The target is a MarR family transcriptional regulator from Actinomycetes, possibly a single domain of the protein. The binder is a nanobody, numbered sequentially along its chain rather than by an antibody scheme.

Target sequence: MLAQLGAHAAGRFGERVGALGLAPPDVGLLRMIAMEPGRSQRSLAADLGVVPSRVVALIDNLEQKGFVERRRSVEDRRHHELYVSEGGRRALEGVREVAAAHEDELFAALDEEDRVRLTALLGRIAEQQGLTPGVHPGYRNLPKRAGGRPN

Starting nanobody: QVQLQESGGGSVQAGGSLKLSCAASGRTFSRAGLGWFRQAPGQDREFVATIAPEGVTIYADSVKGRFTISRDNAKNTGYLQMNSLKPEDTAVYYCAALEYSLSRGGTLTDYWGQGTQVTVSS

Computed backbone of the complex, before any changes:
Amino acid sequence: MLAQLGAHAAGRFGERVGALGLAPPDVGLLRMIAMEPGRSQRSLAADLGVVPSRVVALIDNLEQKGFVERRRSVEDRRHHELYVSEGGRRALEGVREVAAAHEDELFAALDEEDRVRLTALLGRIAEQQGLTPGVHPGYRNLPKRAGGRPN
Amino acid sequence: QVQLQESGGGSVQAGGSLKLSCAASGRTFSRAGLGWFRQAPGQDREFVATIAPEGVTIYADSVKGRFTISRDNAKNTGYLQMNSLKPEDTAVYYCAALEYSLSRGGTLTDYWGQGTQVTVSS
């Protein structure tokens, strides 16, 4: 039950953020750039543990949508610094709104009391399993299929 | 397999209105988001608005309150109603279909139209 529900929830979240032009890895990437404006593609690849060409491809797509800007270094450096554009900031705000709608849809069978209780119960399980801080939707799972097994 | 065709662009005086259309073919919009993006000469492409299959909308601050995105799933068509147009709205407007596939562990595929010119003169 839990594994099936978790996979369903992750898939539905992906569809909702996808409607904004962002796959779940793109959301994570945008947040990393927003937290450290001016960082390089190489530093992102290092933090993500992926090959640089993968990050380049993701950034190219985000730039084409106007969500990320590549700026040449202010001084004498021949490298590009990455920034989230105004459109990228709006897209991230849309993700927060979509996350709220996603929860409402997922928990539609539950009233407010049951949702509060469910959240508390899930939080206890997550803490016992070492899954703090407890926010999961899609952000930490960039790239290489963590599950790894065929469906 | 979604193919997109924009229409409704043109020239208008500041303060005027235009309605852009984006007709899709290949399959229905039932699971794809629809977005409008724009690019002025010498500028980066800019996000304008998106609408999810279920109707949730997001707007750029620069157009909020003036533009309205909508979709008619029965006609497989999206719309952008642009009111109170300003010279800075002058750009090529692109429609995009934003399809997320669950079957391969989650991939987003973007489909883009050819663009339609909107020109707002003062």

The site is mostly helical. One stretch of the target, from G11 to P24, is rich in glycine and includes a short loop. Two others, around K65 and from E86 to V98, mix charged and nonpolar side chains. All structures and binding effects here are computed estimates that only experiments could confirm.

Q: In the nanobody's CDR3, Y100 rests against target G14, E15 and P24, L102 touches G11, and G105 has no steady partner. Is Y100F/L102M/G105T predicted to weaken or strengthen the association?

A: Weaken it, severely. The variant has no reliable placement on the target, and this trial cannot say which mutation is responsible.

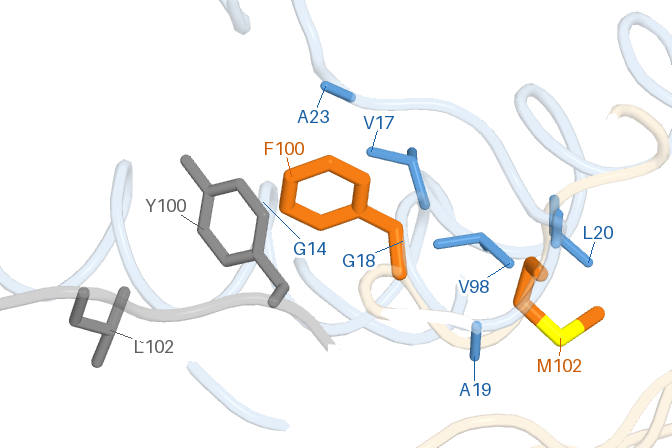
Y100F and L102M overlaid on the earlier pose near target G14, G18 and A23, with old side chains gray, new ones orange and target residues blue. The close-ups each come from a single predicted structure, whose polar contacts are dashed; the description keeps to bonds found in a majority of the models.

Q: Nanobody L108, in CDR3, lies against target G18, G21, L22 and A23. True or false: L108I strengthens predicted binding.

A: False; it gets much weaker, and no dependable pose emerges. Isoleucine is the same size as leucine but branches closer to the backbone, so this glycine-rich patch probably demands a particular shape.

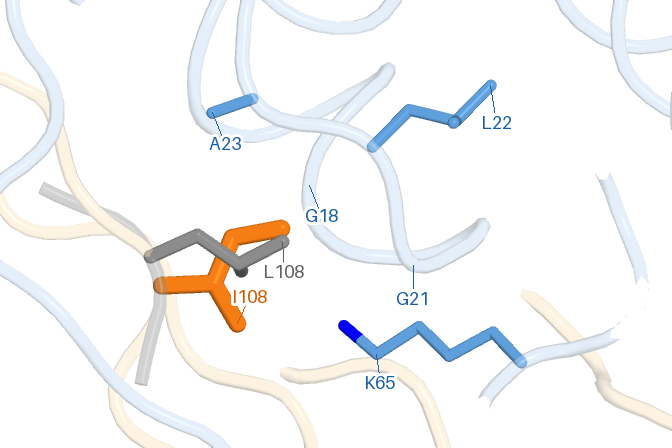
L108I beside target G18, G21, L22 and A23.

Q: True or false: Y100F alone, at the nanobody's contact with target G14, E15 and P24, changes predicted binding very little.

A: False; it deteriorates sharply and the pose becomes uncertain. Losing one hydroxyl is enough, which could also account for the first trial. The tyrosine shows no hydrogen bond to the target, so the contacts do not explain why.

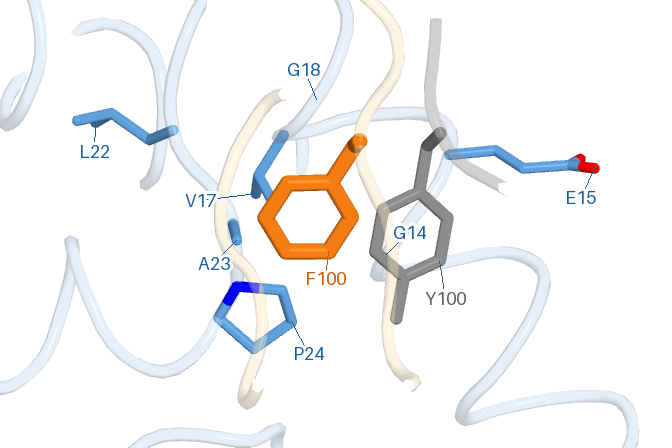
Y100F overlaid on the earlier pose near target G14, E15 and P24.

Q: Nanobody P53, in CDR2, only grazes target A19. Might the P53L variant be expected to bind more poorly?

A: Yes, far poorer binding is expected, with no settled pose. Proline restricts the backbone, so it may matter more for shaping the loop than for touching the target.

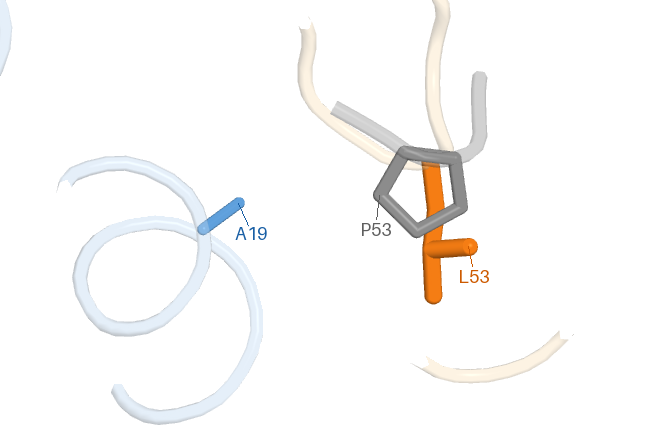
P53L overlaid on the earlier pose near target A19.

Q: Nanobody I58, in CDR2, contacts target L20 and G94. G105 has no lasting contact, while D110, in CDR3, hydrogen-bonds to target N61 and forms a salt bridge with K65. Would I58L/G105D/D110Q bind less well than the running best?

A: No, it is predicted to bind better and becomes the running best. L58 meets target L20 and A91, while neither D105 nor Q110 holds a steady contact. Elsewhere, nanobody R31 reaches target R12, nanobody T50 hydrogen-bonds to the backbone of L20, and a like-charge pairing of nanobody D61 with target E86 disappears. These shifts may outweigh the lost salt bridge, but no single mutation can take the credit.

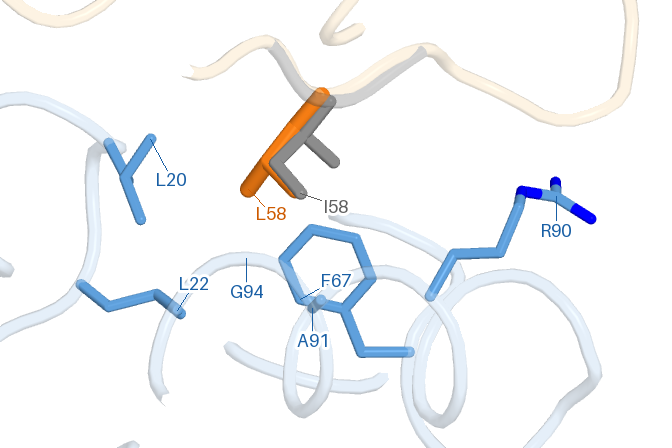
I58L near target L20, A91 and G94, with the old binder overlaid on the new pose.

Q: Nanobody V56, in CDR2, touches target L20, G94, E97 and V98, and Q110 has no regular partner. Gain, loss or no change from V56F/Q110D?

A: A predicted gain, and both mutations are carried forward. F56 sits against target L20, E97 and V98, and D110 recovers its bonds to N61 and K65. Framework residues F37 and R45 meet target K65 and Q64 again, L58 trades A91 for R90, and the new contacts of R31 and T50 fade. A larger nonpolar face and a restored charge pair could both help.

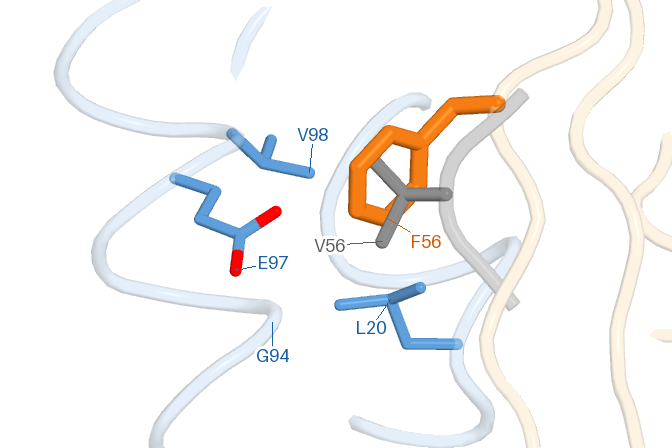
V56F beside target L20, G94, E97 and V98.

Q: Nanobody L98, in CDR3, lies against target G21. Does L98N weaken or strengthen the modelled association?

A: It weakens it greatly, although N98 still touches G21. A polar amide is probably a poor substitute for leucine where it must give up water without gaining a hydrogen bond to the target.

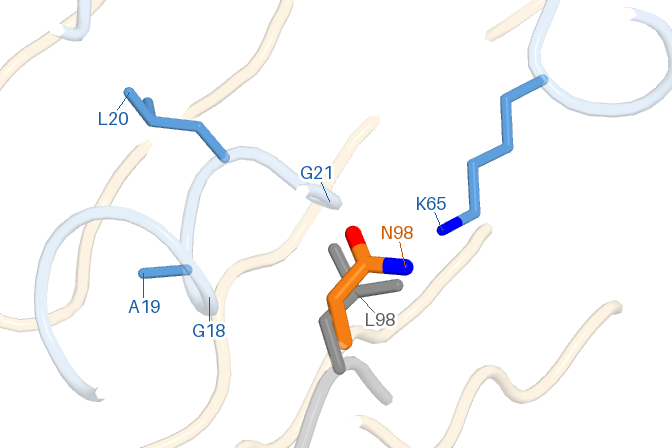
L98N near target G21 and K65.

Q: Nanobody G106, in CDR3, makes no consistent contact with the target. True or false: G106L strengthens predicted binding.

A: False; it gets far weaker, with no trustworthy pose. No lost contact at this position explains that. The loop may need backbone angles that only glycine adopts easily, or lack room for a side chain.

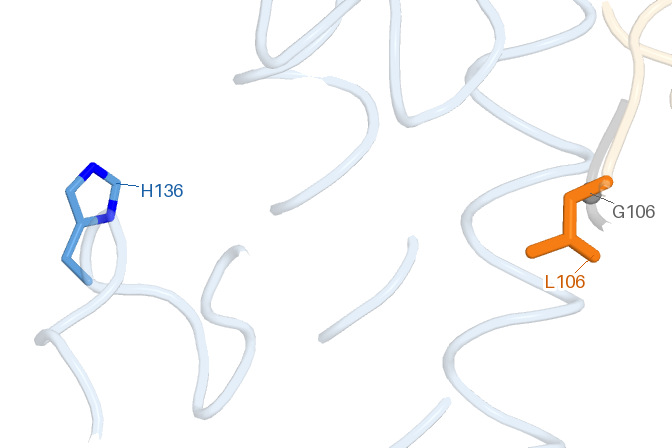
G106L with target H136.

Q: Nanobody F56 covers target L20, E97 and V98, while D105 has no steady partner. True or false: compared with the running best, F56N/D105E changes predicted binding very little.

A: False; it deteriorates badly and the placement is unreliable. Losing nonpolar cover over L20 and V98 is a plausible cause, though D105E may contribute.

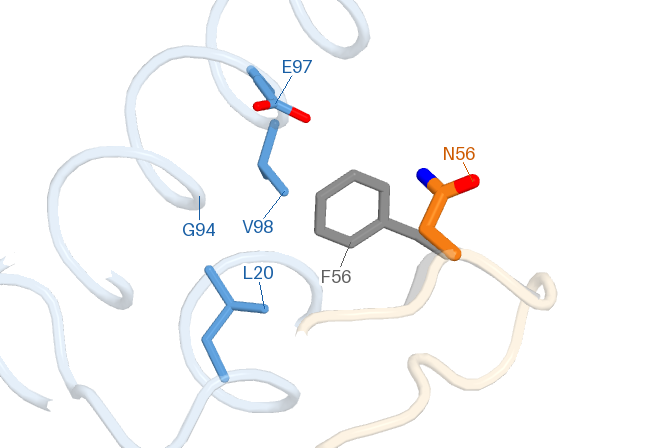
F56N overlaid on the earlier pose near target L20, E97 and V98.

Q: Nanobody G33, in CDR1, brushes target A19, F56 meets L20, E97 and V98, and L108 spans G18 and G21 to A23. Might G33S/F56W/L108Y be expected to bind more poorly?

A: Yes, much poorer binding is expected, and no clear pose is found. All three mutations add bulk, so crowding is possible, but their effects cannot be separated.

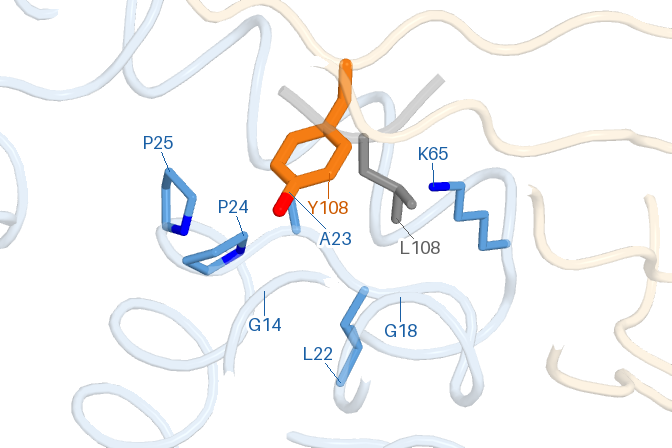
L108Y near target G18, L22, A23 and K65.

Q: Nanobody T50, in CDR2, touches target L20, and L108 sits on G18 and G21 to A23. Would T50S/L108V bind less well than the running best?

A: Yes, far less well in the prediction, and the nanobody shifts. S50 now meets target A19, V108 meets A23 and R145, and Y100 picks up A23. Framework residues F37, R45 and F47 lose target K65, Q64 and F67. Valine branches early like isoleucine and may fit poorly for the same reason, though T50S could share the blame.

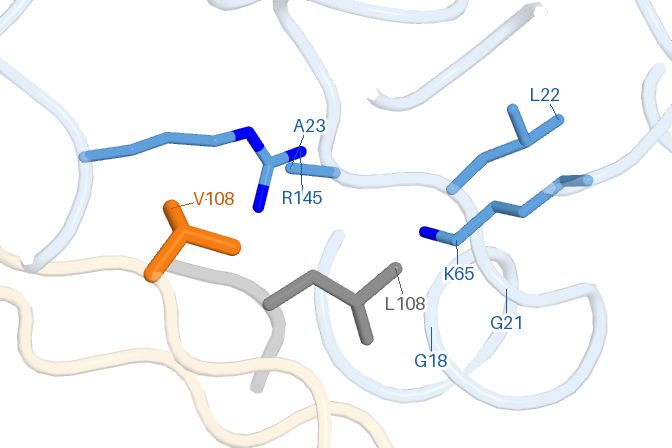
L108V near target G18, A23 and R145.

Q: Nanobody L58 contacts target L20, R90 and G94, while D105 has no fixed partner. Gain, loss or no change from L58W/D105L?

A: A large predicted loss, leaving the pose in doubt. Tryptophan may be too big for the space beside G94, but removing the charge at 105 could also matter.

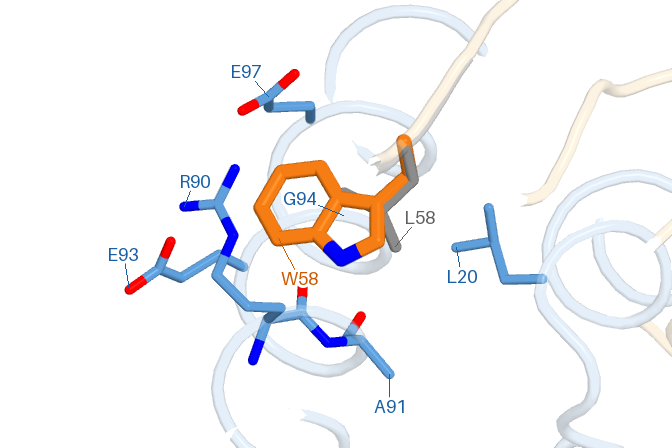
L58W overlaid on the earlier pose near target L20, R90 and G94.

Q: Nanobody G33 lightly touches target A19, and E54, in CDR2, forms a salt bridge with R16. Is G33W/E54Q predicted to weaken or strengthen the association?

A: Weaken it, by a wide margin, with no convincing pose. The pair puts a large ring where there was no side chain and removes the charge facing R16. Either could be costly.

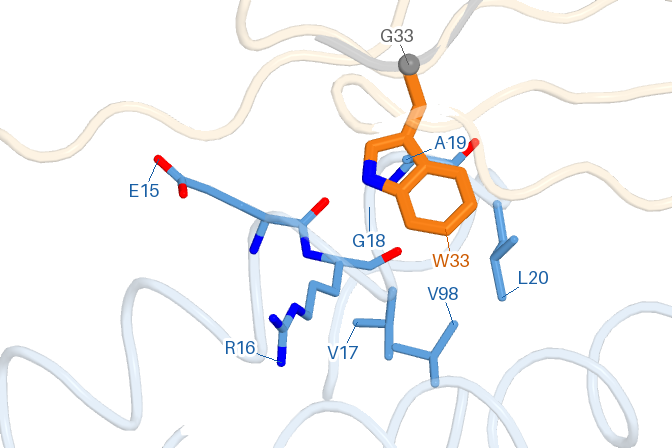
G33W overlaid on the earlier pose near target R16, A19 and L20.

Q: True or false: L58Y, replacing the nanobody leucine that meets target L20, R90 and G94, strengthens predicted binding.

A: False; it gets much weaker, and the variant cannot be placed with confidence. This mutation comes alone, which supports the idea that position 58 suits a medium aliphatic side chain better than a large ring.

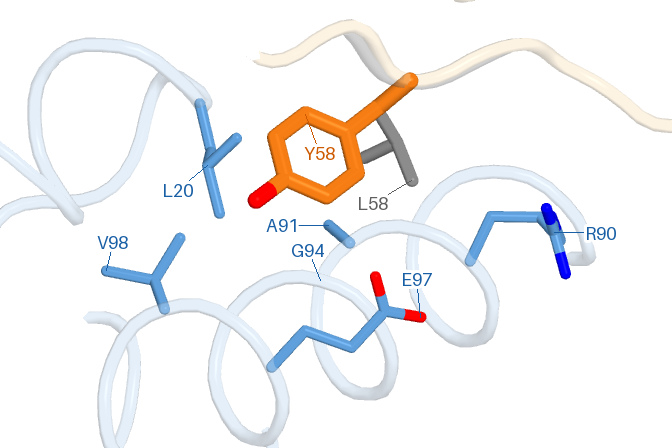
L58Y overlaid on the earlier pose near target L20, R90 and G94.

Q: Nanobody L98 rests on target G21. True or false: compared with the running best, L98F changes predicted binding very little.

A: False; it improves, and the mutation is kept. F98 holds on to G21 and also reaches K65. A flat ring can lie over glycine and along the carbon chain of lysine, so extra nonpolar contact is the likely reason, consistent with the loss from asparagine.

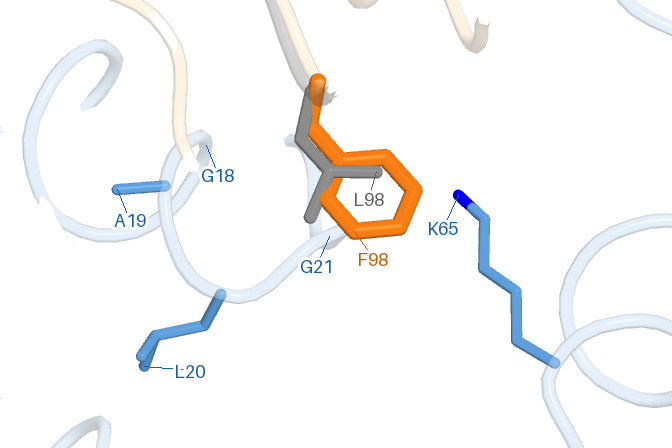
L98F near target G21 and K65.

The best design overall carries V56F/I58L/L98F/G105D. It is predicted to bind far better than the starting nanobody, with a confidently modelled interface.

Final nanobody: QVQLQESGGGSVQAGGSLKLSCAASGRTFSRAGLGWFRQAPGQDREFVATIAPEGFTLYADSVKGRFTISRDNAKNTGYLQMNSLKPEDTAVYYCAAFEYSLSRDGTLTDYWGQGTQVTVSS

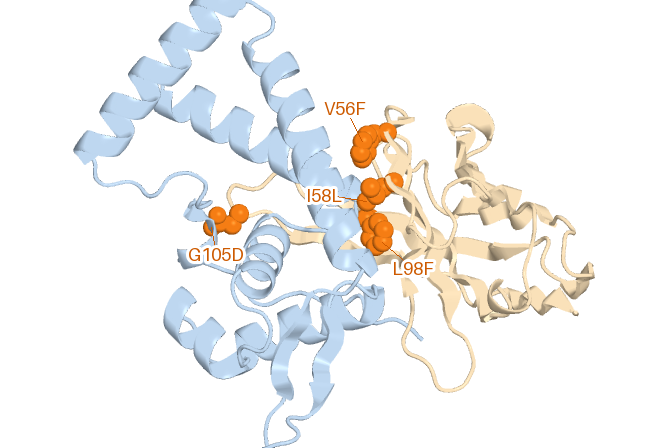
The final complex, with the target pale blue, the nanobody pale orange and side chains that differ from the start as orange spheres.

So what does this target want? The predictions favor closely fitted, mostly nonpolar side chains over its glycine-rich surface. In CDR3, that means phenylalanine at 98 against target G21 and K65, tyrosine at 100 against G14, E15 and P24, and leucine at 108 across G18 and G21 to A23. In CDR2, they favor phenylalanine at 56 over target L20 and V98, and leucine at 58 beside R90 and G94, although both arrived with other mutations, as did D105.

Around this core, the favored design pairs nanobody E54 with target R16, D110 with K65, and D61 with R89 and R90, though none of these salt bridges is tested alone. The framework helps too, with F37 and W112 on target K65, R45 on Q64, and F47 on F67 and G87.

The predictions argue against a small polar residue at 98, large rings at 58, and leucine in place of P53 or G106, which probably shape their loops. Even changes as mild as Y100F and L108I are best avoided, since similar chemistry does not guarantee a similar fit.